The starting design was an antibody Fv directed at a YbaB/EbfC DNA-binding family protein from Thermomonosporaceae.

Target sequence: MHDGKDREPLVQTVTSGRVAEDDVARAERAVRSVLAGVPGRTASARVTLTVLGEPAPPRPALAQAIVELDGRRLRAQAAARSLPEAIELMQHRLAHKASWAA

Starting design: VH: EVQLQESGPSLVKPSQTLSLTCSVTGDSITRNFWNWIRKFPGNKLEYMGYIFYNGSTNYNPSLKSRISITRDTSKNQYYLQLNSVTTEDTATYYCAREDGGSGKLYWGQGTTLTVSS VL: DVLMTQTPLSLPVSLGDQASISCRSSQSLLDSDGDNYLEWYLQKPGQSPKLLIYKASNRESGVPDRFSGSGSGTDFTLKISRVEAEDLGVYYCFQSYYLPYTFGAGTKLELK

Folding the sequences together gives this model.
Amino acid sequence: MHDGKDREPLVQTVTSGRVAEDDVARAERAVRSVLAGVPGRTASARVTLTVLGEPAPPRPALAQAIVELDGRRLRAQAAARSLPEAIELMQHRLAHKASWAA
Amino acid sequence: EVQLQESGPSLVKPSQTLSLTCSVTGDSITRNFWNWIRKFPGNKLEYMGYIFYNGSTNYNPSLKSRISITRDTSKNQYYLQLNSVTTEDTATYYCAREDGGSGKLYWGQGTTLTVSS
Amino acid sequence: DVLMTQTPLSLPVSLGDQASISCRSSQSLLDSDGDNYLEWYLQKPGQSPKLLIYKASNRESGVPDRFSGSGSGTDFTLKISRVEAEDLGVYYCFQSYYLPYTFGAGTKLELK
């Protein structure tokens, strides 16, 4: 028997490179915020945060979310100069994927 | 049918704060993205920022120190505030709904604002 | 910011001509699902911008089939197979893949 919606969605974060705990919290809040506003069943998400090392490319910070929502898998990702920027852009793209065309 | 209508003053003096209202009917501002865009004399468009359905905002960095976008969900309205205006802020201001999934914009009627002494 | 370069900036035509407008972005607008976040808008005199094409190649409902969009990544084209008087105005390309969103400078389609 499914428990209904008493439990929050699980958001699991994997990191590579120099990723601060504040940025992990930022990414998890960003994904949870998108999911809280989307009609539908409880979802789960995997977040991947990466900071590429030397020599650093122009946009070394990477953020990706893969979300299971109502039996669909949604993916959003972004690269930026910093993790806060990458997370914000990833959140924006995730929101576009999670929002239905209405 | 979704409709967006901008309202506010048509004339503001330099150094003052511009305040505009977008009134939305036919849809709820607790869904989608809600944008402000302006068109300068000479037809150049500039994206200003949005408020997302969860209340979070994103602003064009060129305006970040001066811009604020807020909302009142009980009135189904969202707002633009632009501080410290100059004559270069003279433009037609549009609100626009942005549909998720595609990024399509559906524009309001526009309101022309002149910044002059 | 992503630069959107439109050419030409002015396009004089005769009614019935074929018209073609180019938009080039400084960054790829193609996502991992194969969607291009590139739209075309038309603003007729005295009106608000109206959506013509979304995701580079899809016509919005109610848009005549003489309008077509093509391209991917950084290079995009809007074509009008037979220009009609109602098609005159300023055409803008628009990207919503990077923040802030950015527009092209516009192409004025006008009679010779």

All structures were predicted, and every change in binding was computed from those modelled interfaces rather than measured. Numbering runs sequentially along each chain. Binder residues carry VH or VL, and all others belong to the target.

The Fv sat mainly along the target helix spanning E88 to W100. VH Y50 and VL Y101 hydrogen-bonded to H92, VH E98 and VH G101 to H96, and VH F33 lay against both histidines and A95. CDR-L3 covered L89 and R93, while VL D31, VL D33 and VL D35 formed salt bridges with K97. CDR-H2 also reached a neighbouring helix at S33, V34 and G37.

In the first trial, VH F33→Q with VL L99→T greatly weakened the predicted association relative to the start, which remained the working design. VH F33 had covered H92, A95 and H96, and VL L99 had rested on L89 and H92. The variant could not be placed reliably, perhaps because both swaps put polar groups where nonpolar ones had met the helix.

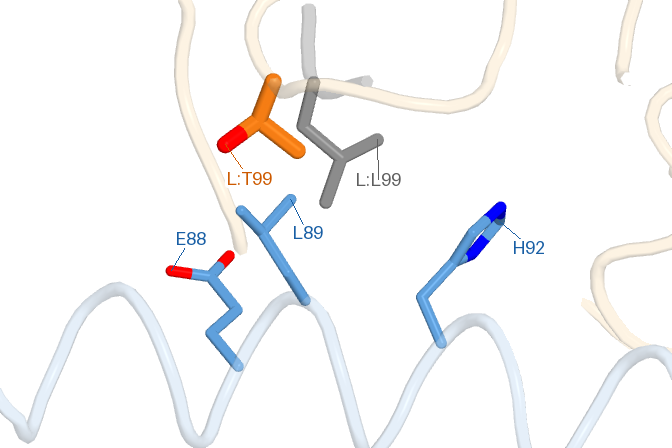
VL L99→T beside target E88, L89 and H92, with the old side chain gray, the new one orange and target residues blue. The close-ups each come from a single predicted structure, whose polar contacts are dashed; the discussion ignores those that don't recur across predictions.

In trial 2, VH F52→W with VH Y53→F was a predicted gain for binding. The tryptophan kept A95 and extended to V34 and Q91. The phenylalanine gave up the tyrosine's hydrogen bond to the V34 backbone, but kept G37 and added V38, A95 and S99. Broader coverage of this largely nonpolar patch probably outweighed that bond and the lost contact between VH F33 and H92. Both swaps entered the working design.

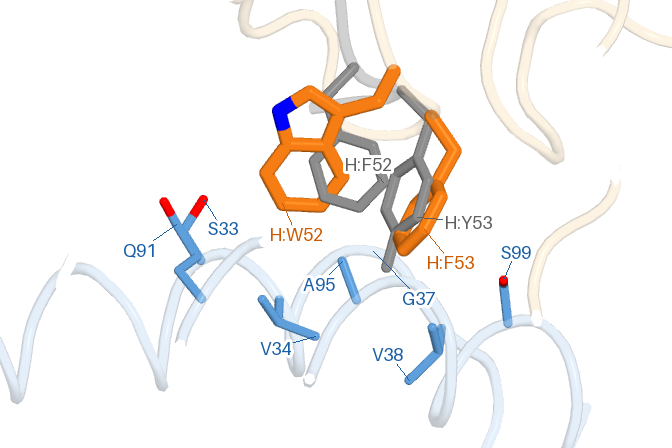
VH F52→W and VH Y53→F with target S33, V34, G37, V38, Q91, A95 and S99.

For trial 3, the affinity of the VH Y50→H, VH G103→N variant was estimated to be higher than that of the working design. The histidine preserved the tyrosine's hydrogen bond and packing with H92. In CDR-H3, the glycine had only grazed H96, whereas the asparagine lay against it and formed a hydrogen bond, a plausible source of the gain. VH W52 traded V34 for H92, and VH N54 lost its bond to S33. Both swaps were carried forward.

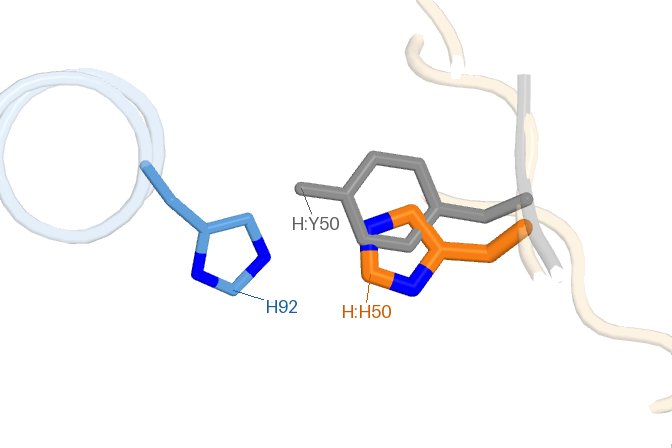
VH Y50→H beside target H92.

Trial 4 combined VH F53→S with VL Y97→M and sharply weakened the modelled association. The serine made no lasting contact where the ring had covered G37, V38 and A95, and VH G101 lost its bonds to H96. The methionine retained the tyrosine's backbone bond and packing with R93, so the vacated patch was the likelier cause.

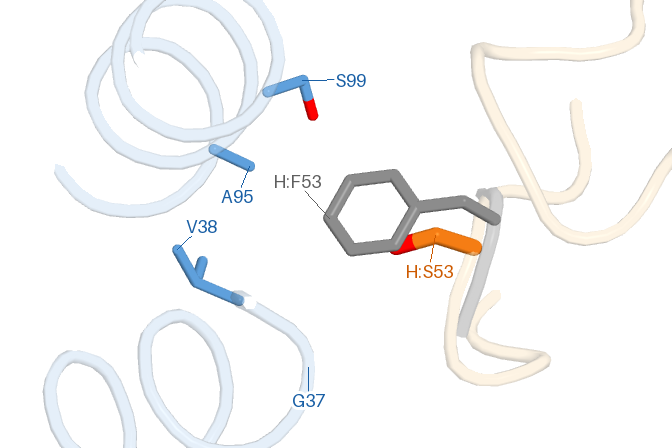
VH F53→S with target G37, V38, A95 and S99.

In trial 5, VL Y97→F with VL Y101→F amounted to a large predicted loss for binding. Each swap removed only a hydroxyl, yet no dependable pose emerged. VL Y101 had hydrogen-bonded to H92, while VL Y97 had bonded to R93 through backbone. The former hydroxyl was thus the more obvious suspect, although the pair did not separate them.

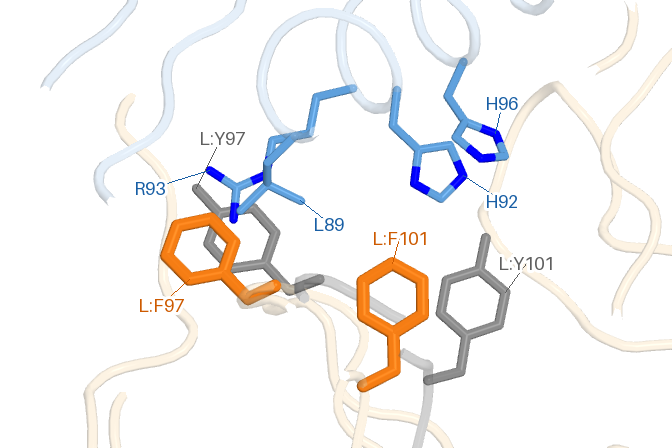
VL Y97→F and VL Y101→F with target L89, H92, R93 and H96.

The variant in trial 6, VH S56→N with VH N58→W, had a lower estimated affinity than the working design. These CDR-H2 positions had only skimmed S33, E88 and H92, and the larger side chains gained no firm hold. VH H50 and VH W52 both lost H92, suggesting that added bulk at the rim disturbed more central contacts.

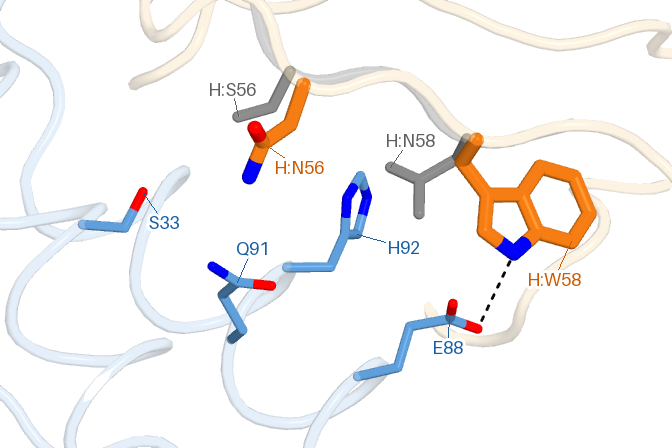
VH S56→N and VH N58→W with target S33, E88, Q91 and H92.

Trial 7 paired VH D99→I with the reversion VH N103→G and weakened the predicted association. The glycine surrendered the asparagine's hydrogen bond and packing with H96, and the isoleucine lost the aspartate's faint contact there. This supported a role for VH N103 without isolating it.

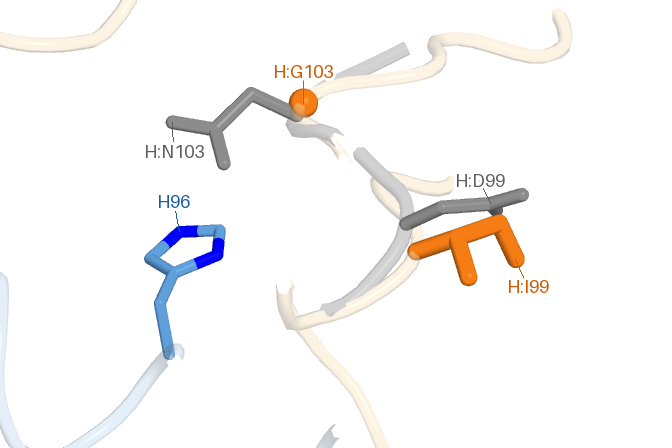
VH D99→I and VH N103→G beside target H96.

In trial 8, VH N58→G with VH D99→E was a computed loss for binding. Both positions touched the target only lightly before and after. However, VH H50 let go of H92 and VH W52 of A95, and new bonds from VH N54 to S33 and VH E98 to H92 apparently did not compensate.

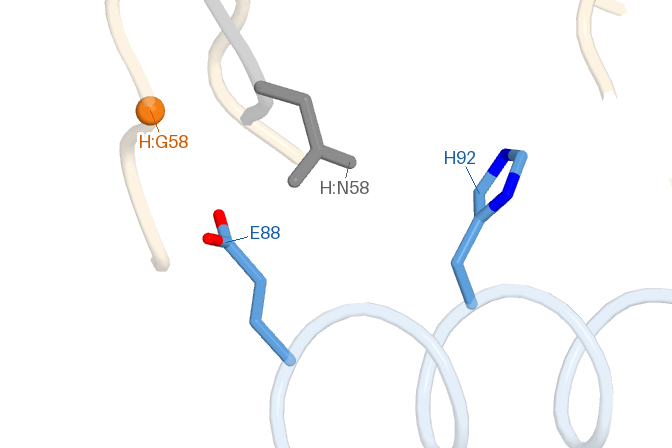
VH N58→G with target E88 and H92.

With VH F53→W and VL Q27→T, trial 9 gave an estimated affinity close to that of the working design. The tryptophan kept the phenylalanine's contacts, added V34 and S99, and hydrogen-bonded to the A95 backbone. The threonine turned a glancing contact with the target loop residue R59 into a hydrogen bond. VL D31 lost its salt bridge to K97, possibly offsetting these additions. The patch seemed to accommodate a larger ring, but neither swap was kept.

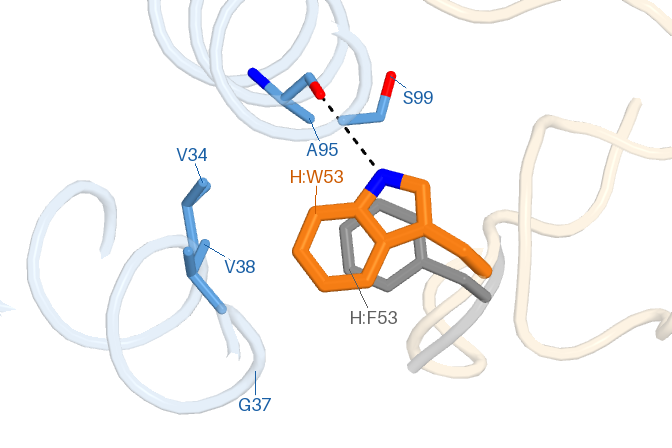
VH F53→W with target V34, G37, V38, A95 and S99.

Trial 10 joined VH F33→Q to the reversion VH H50→Y and greatly weakened the computed association, leaving no trustworthy pose. Tyrosine at VH 50 had bonded to H92 in the starting design, and VH F33→Q had now appeared twice in variants that could not be placed. Removing the ring from A95 and H96 was therefore the more probable cause.

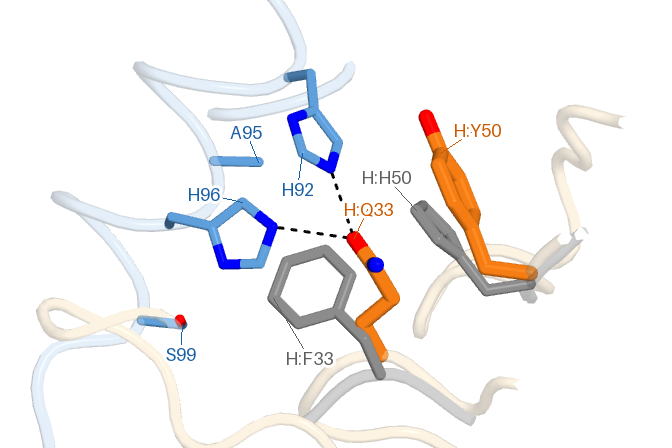
VH F33→Q and VH H50→Y with target H92, A95, H96 and S99.

In trial 11, VH G100→L with VH G101→S was a large predicted loss for binding. The leucine gained packing with H96 and S99 and a backbone bond to H96. The serine met W100 but lacked the backbone bonds that VH G101 had made to H96, and VH F53 slipped off V38. The glycines may have allowed CDR-H3 a close approach that side chains hindered.

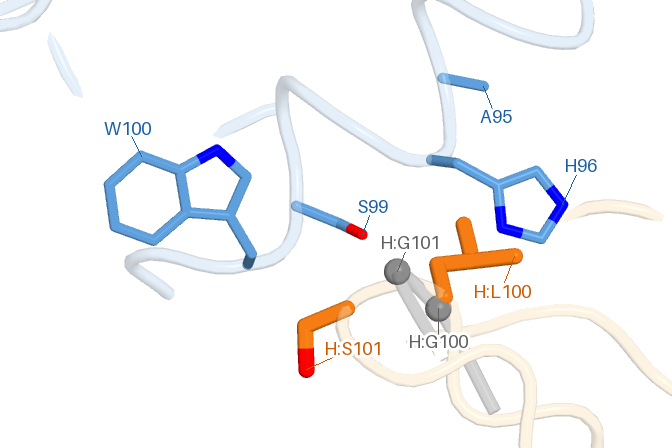
VH G100→L and VH G101→S with target A95, H96, S99 and W100.

The affinity of the trial 12 variant, VH F33→V with VH F53→L, was estimated to be far below that of the working design. The valine lost hold of A95 and H96, and the leucine retained only G37. VH E98 also stopped packing against H96, and VL Y98 against L89. Both replacements were hydrophobic, so the rings' size and shape appeared to matter too.

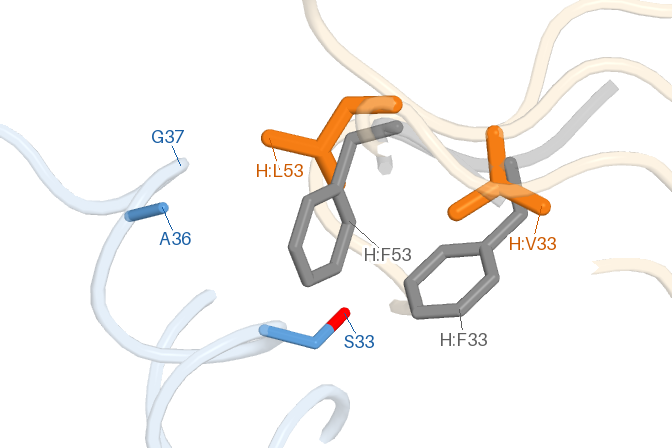
VH F33→V and VH F53→L with target S33, A36 and G37, the old binder overlaid on the new pose.

In trial 13, VH N58→R with VL L99→W markedly weakened the predicted association. Arginine might in principle have paired with nearby E88, but the complex could not be modelled with confidence. Crowding where VL L99 had fitted against L89 and H92 was one possible explanation.

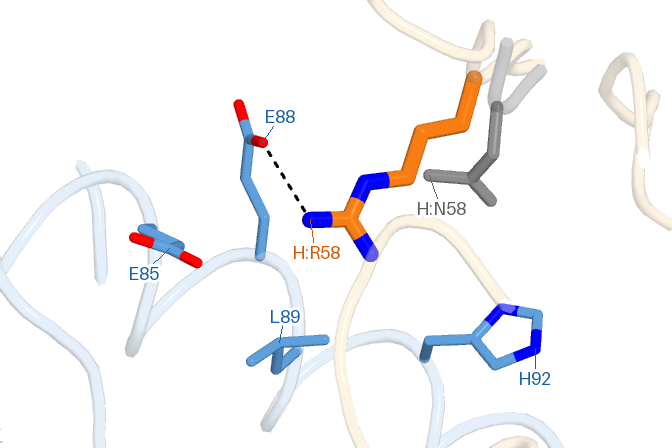
VH N58→R with target E85, E88, L89 and H92.

In trial 14, VH F33→M with VL Y97→F came out as a large computed loss for binding. The methionine still lay against A95 and H96, and the phenylalanine kept the tyrosine's interactions with R93. VH H50 lost its hydrogen bond and packing with H92, but the contacts at the swapped positions did not explain the drop.

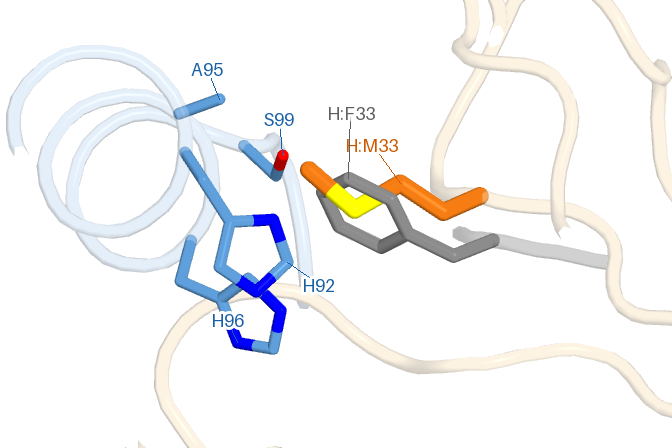
VH F33→M with target H92, A95, H96 and S99.

For trial 15, VH W52→Q with VL Y97→D, the estimated affinity was much lower than that of the working design. The aspartate kept the backbone bond to R93 and replaced ring packing with a salt bridge. The glutamine merely brushed A95, where the tryptophan had spanned Q91, H92 and A95, and VH H50 again lost H92. The new charge pair evidently did not make up for these losses.

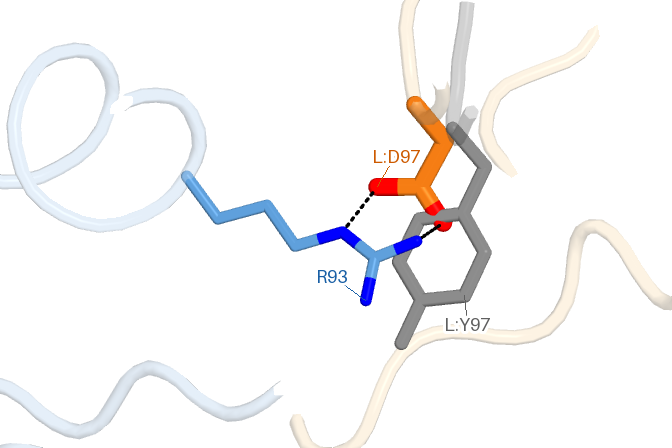
VL Y97→D beside target R93.

Trial 16, VH F53→H with VH N58→S, weakened the modelled association. The histidine left G37 and V38 and only skimmed A95, while the serine lost the asparagine's light contact with E88 and H92. VH G101 also lost its bonds to H96. A smaller, more polar ring seemed a poor match for the patch.

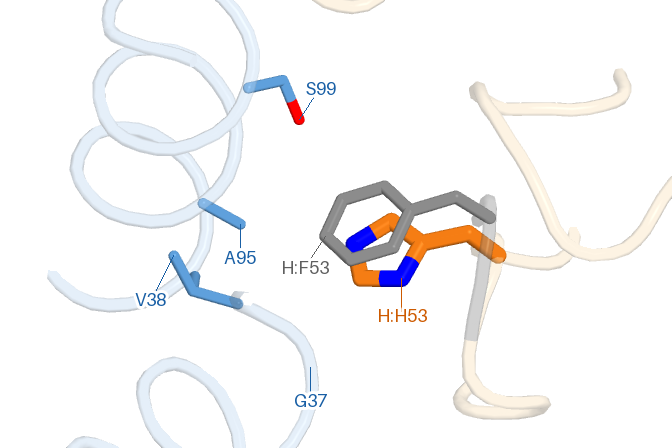
VH F53→H with target G37, V38, A95 and S99.

In trial 17, VH G100→Q with VL Y97→R was a large predicted loss for binding. The glutamine, like the glycine, only grazed the helix. The arginine kept the backbone bond to R93 but replaced the tyrosine's packing with a nearby positive charge, which probably repelled that residue.

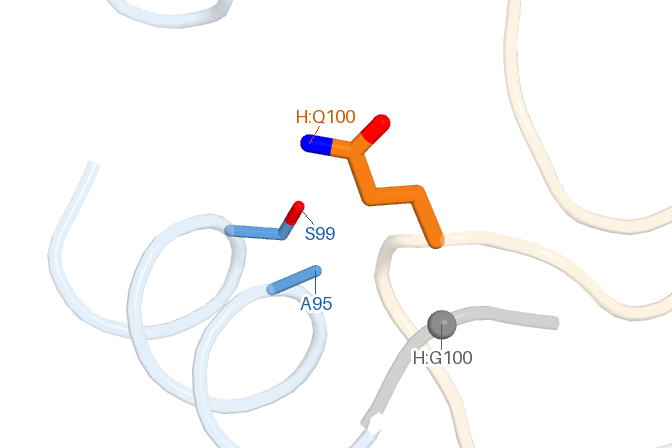
VH G100→Q with target A95 and S99, the old binder overlaid on the new pose.

In trial 18, the VH F53→L, VL S32→D variant had a far lower estimated affinity than the working design. The serine had brushed the target strand residues R75 and Q77, and the aspartate instead formed a salt bridge with K97. The leucine again reached only G37, and VH G101 lost its bonds to H96. Extra charge pairing apparently could not replace the ring's coverage of V38 and A95.

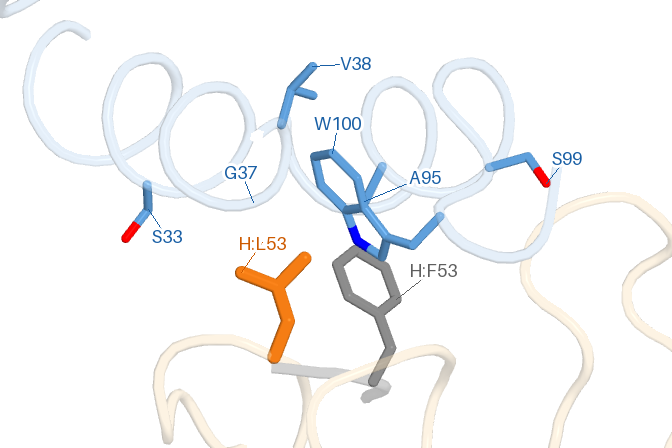
VH F53→L with target S33, G37, V38, A95, S99 and W100.

The best design overall came from trial 3 and carried VH Y50→H, VH F52→W, VH Y53→F and VH G103→N. Its interface was modelled with confidence, and it was predicted to bind far better than the start.

Final design: VH: EVQLQESGPSLVKPSQTLSLTCSVTGDSITRNFWNWIRKFPGNKLEYMGHIWFNGSTNYNPSLKSRISITRDTSKNQYYLQLNSVTTEDTATYYCAREDGGSNKLYWGQGTTLTVSS VL: DVLMTQTPLSLPVSLGDQASISCRSSQSLLDSDGDNYLEWYLQKPGQSPKLLIYKASNRESGVPDRFSGSGSGTDFTLKISRVEAEDLGVYYCFQSYYLPYTFGAGTKLELK

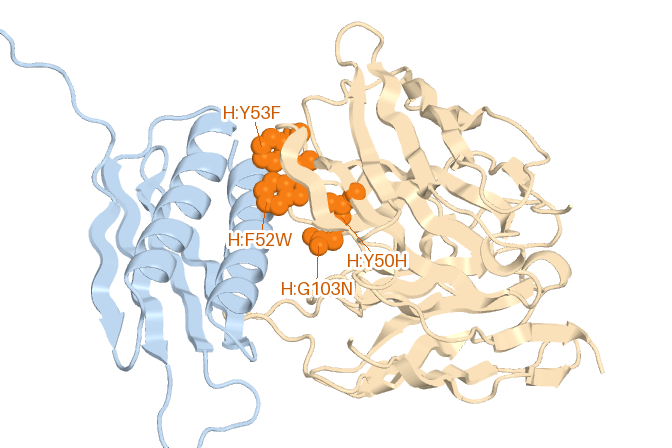
The whole final complex, with the target pale blue, the binder pale orange and side chains that differ from the start as orange spheres.

Because swaps came in pairs, preferences at single positions remained inferences. The predictions favored large aromatic rings over A95 and its surroundings: phenylalanine at VH 33, tryptophan at VH 52, and phenylalanine or possibly tryptophan at VH 53, reaching G37 and V38. They favored hydrogen-bonding partners for the target histidines, with VH H50 and VL Y101 at H92, and VH E98, VH N103 and the VH G101 backbone at H96. The best design also kept VL Y98 and VL L99 against L89, VL Y97 against R93, and VL D31 and VL D33 paired with K97.

The predictions disfavored smaller or more polar replacements for those rings, side chains on VH G100 and VH G101, and positive charge beside R93. No variant that altered VH N58, VL Y97 or VL L99 improved on the working design, and added salt bridges did not rescue designs that had lost aromatic packing.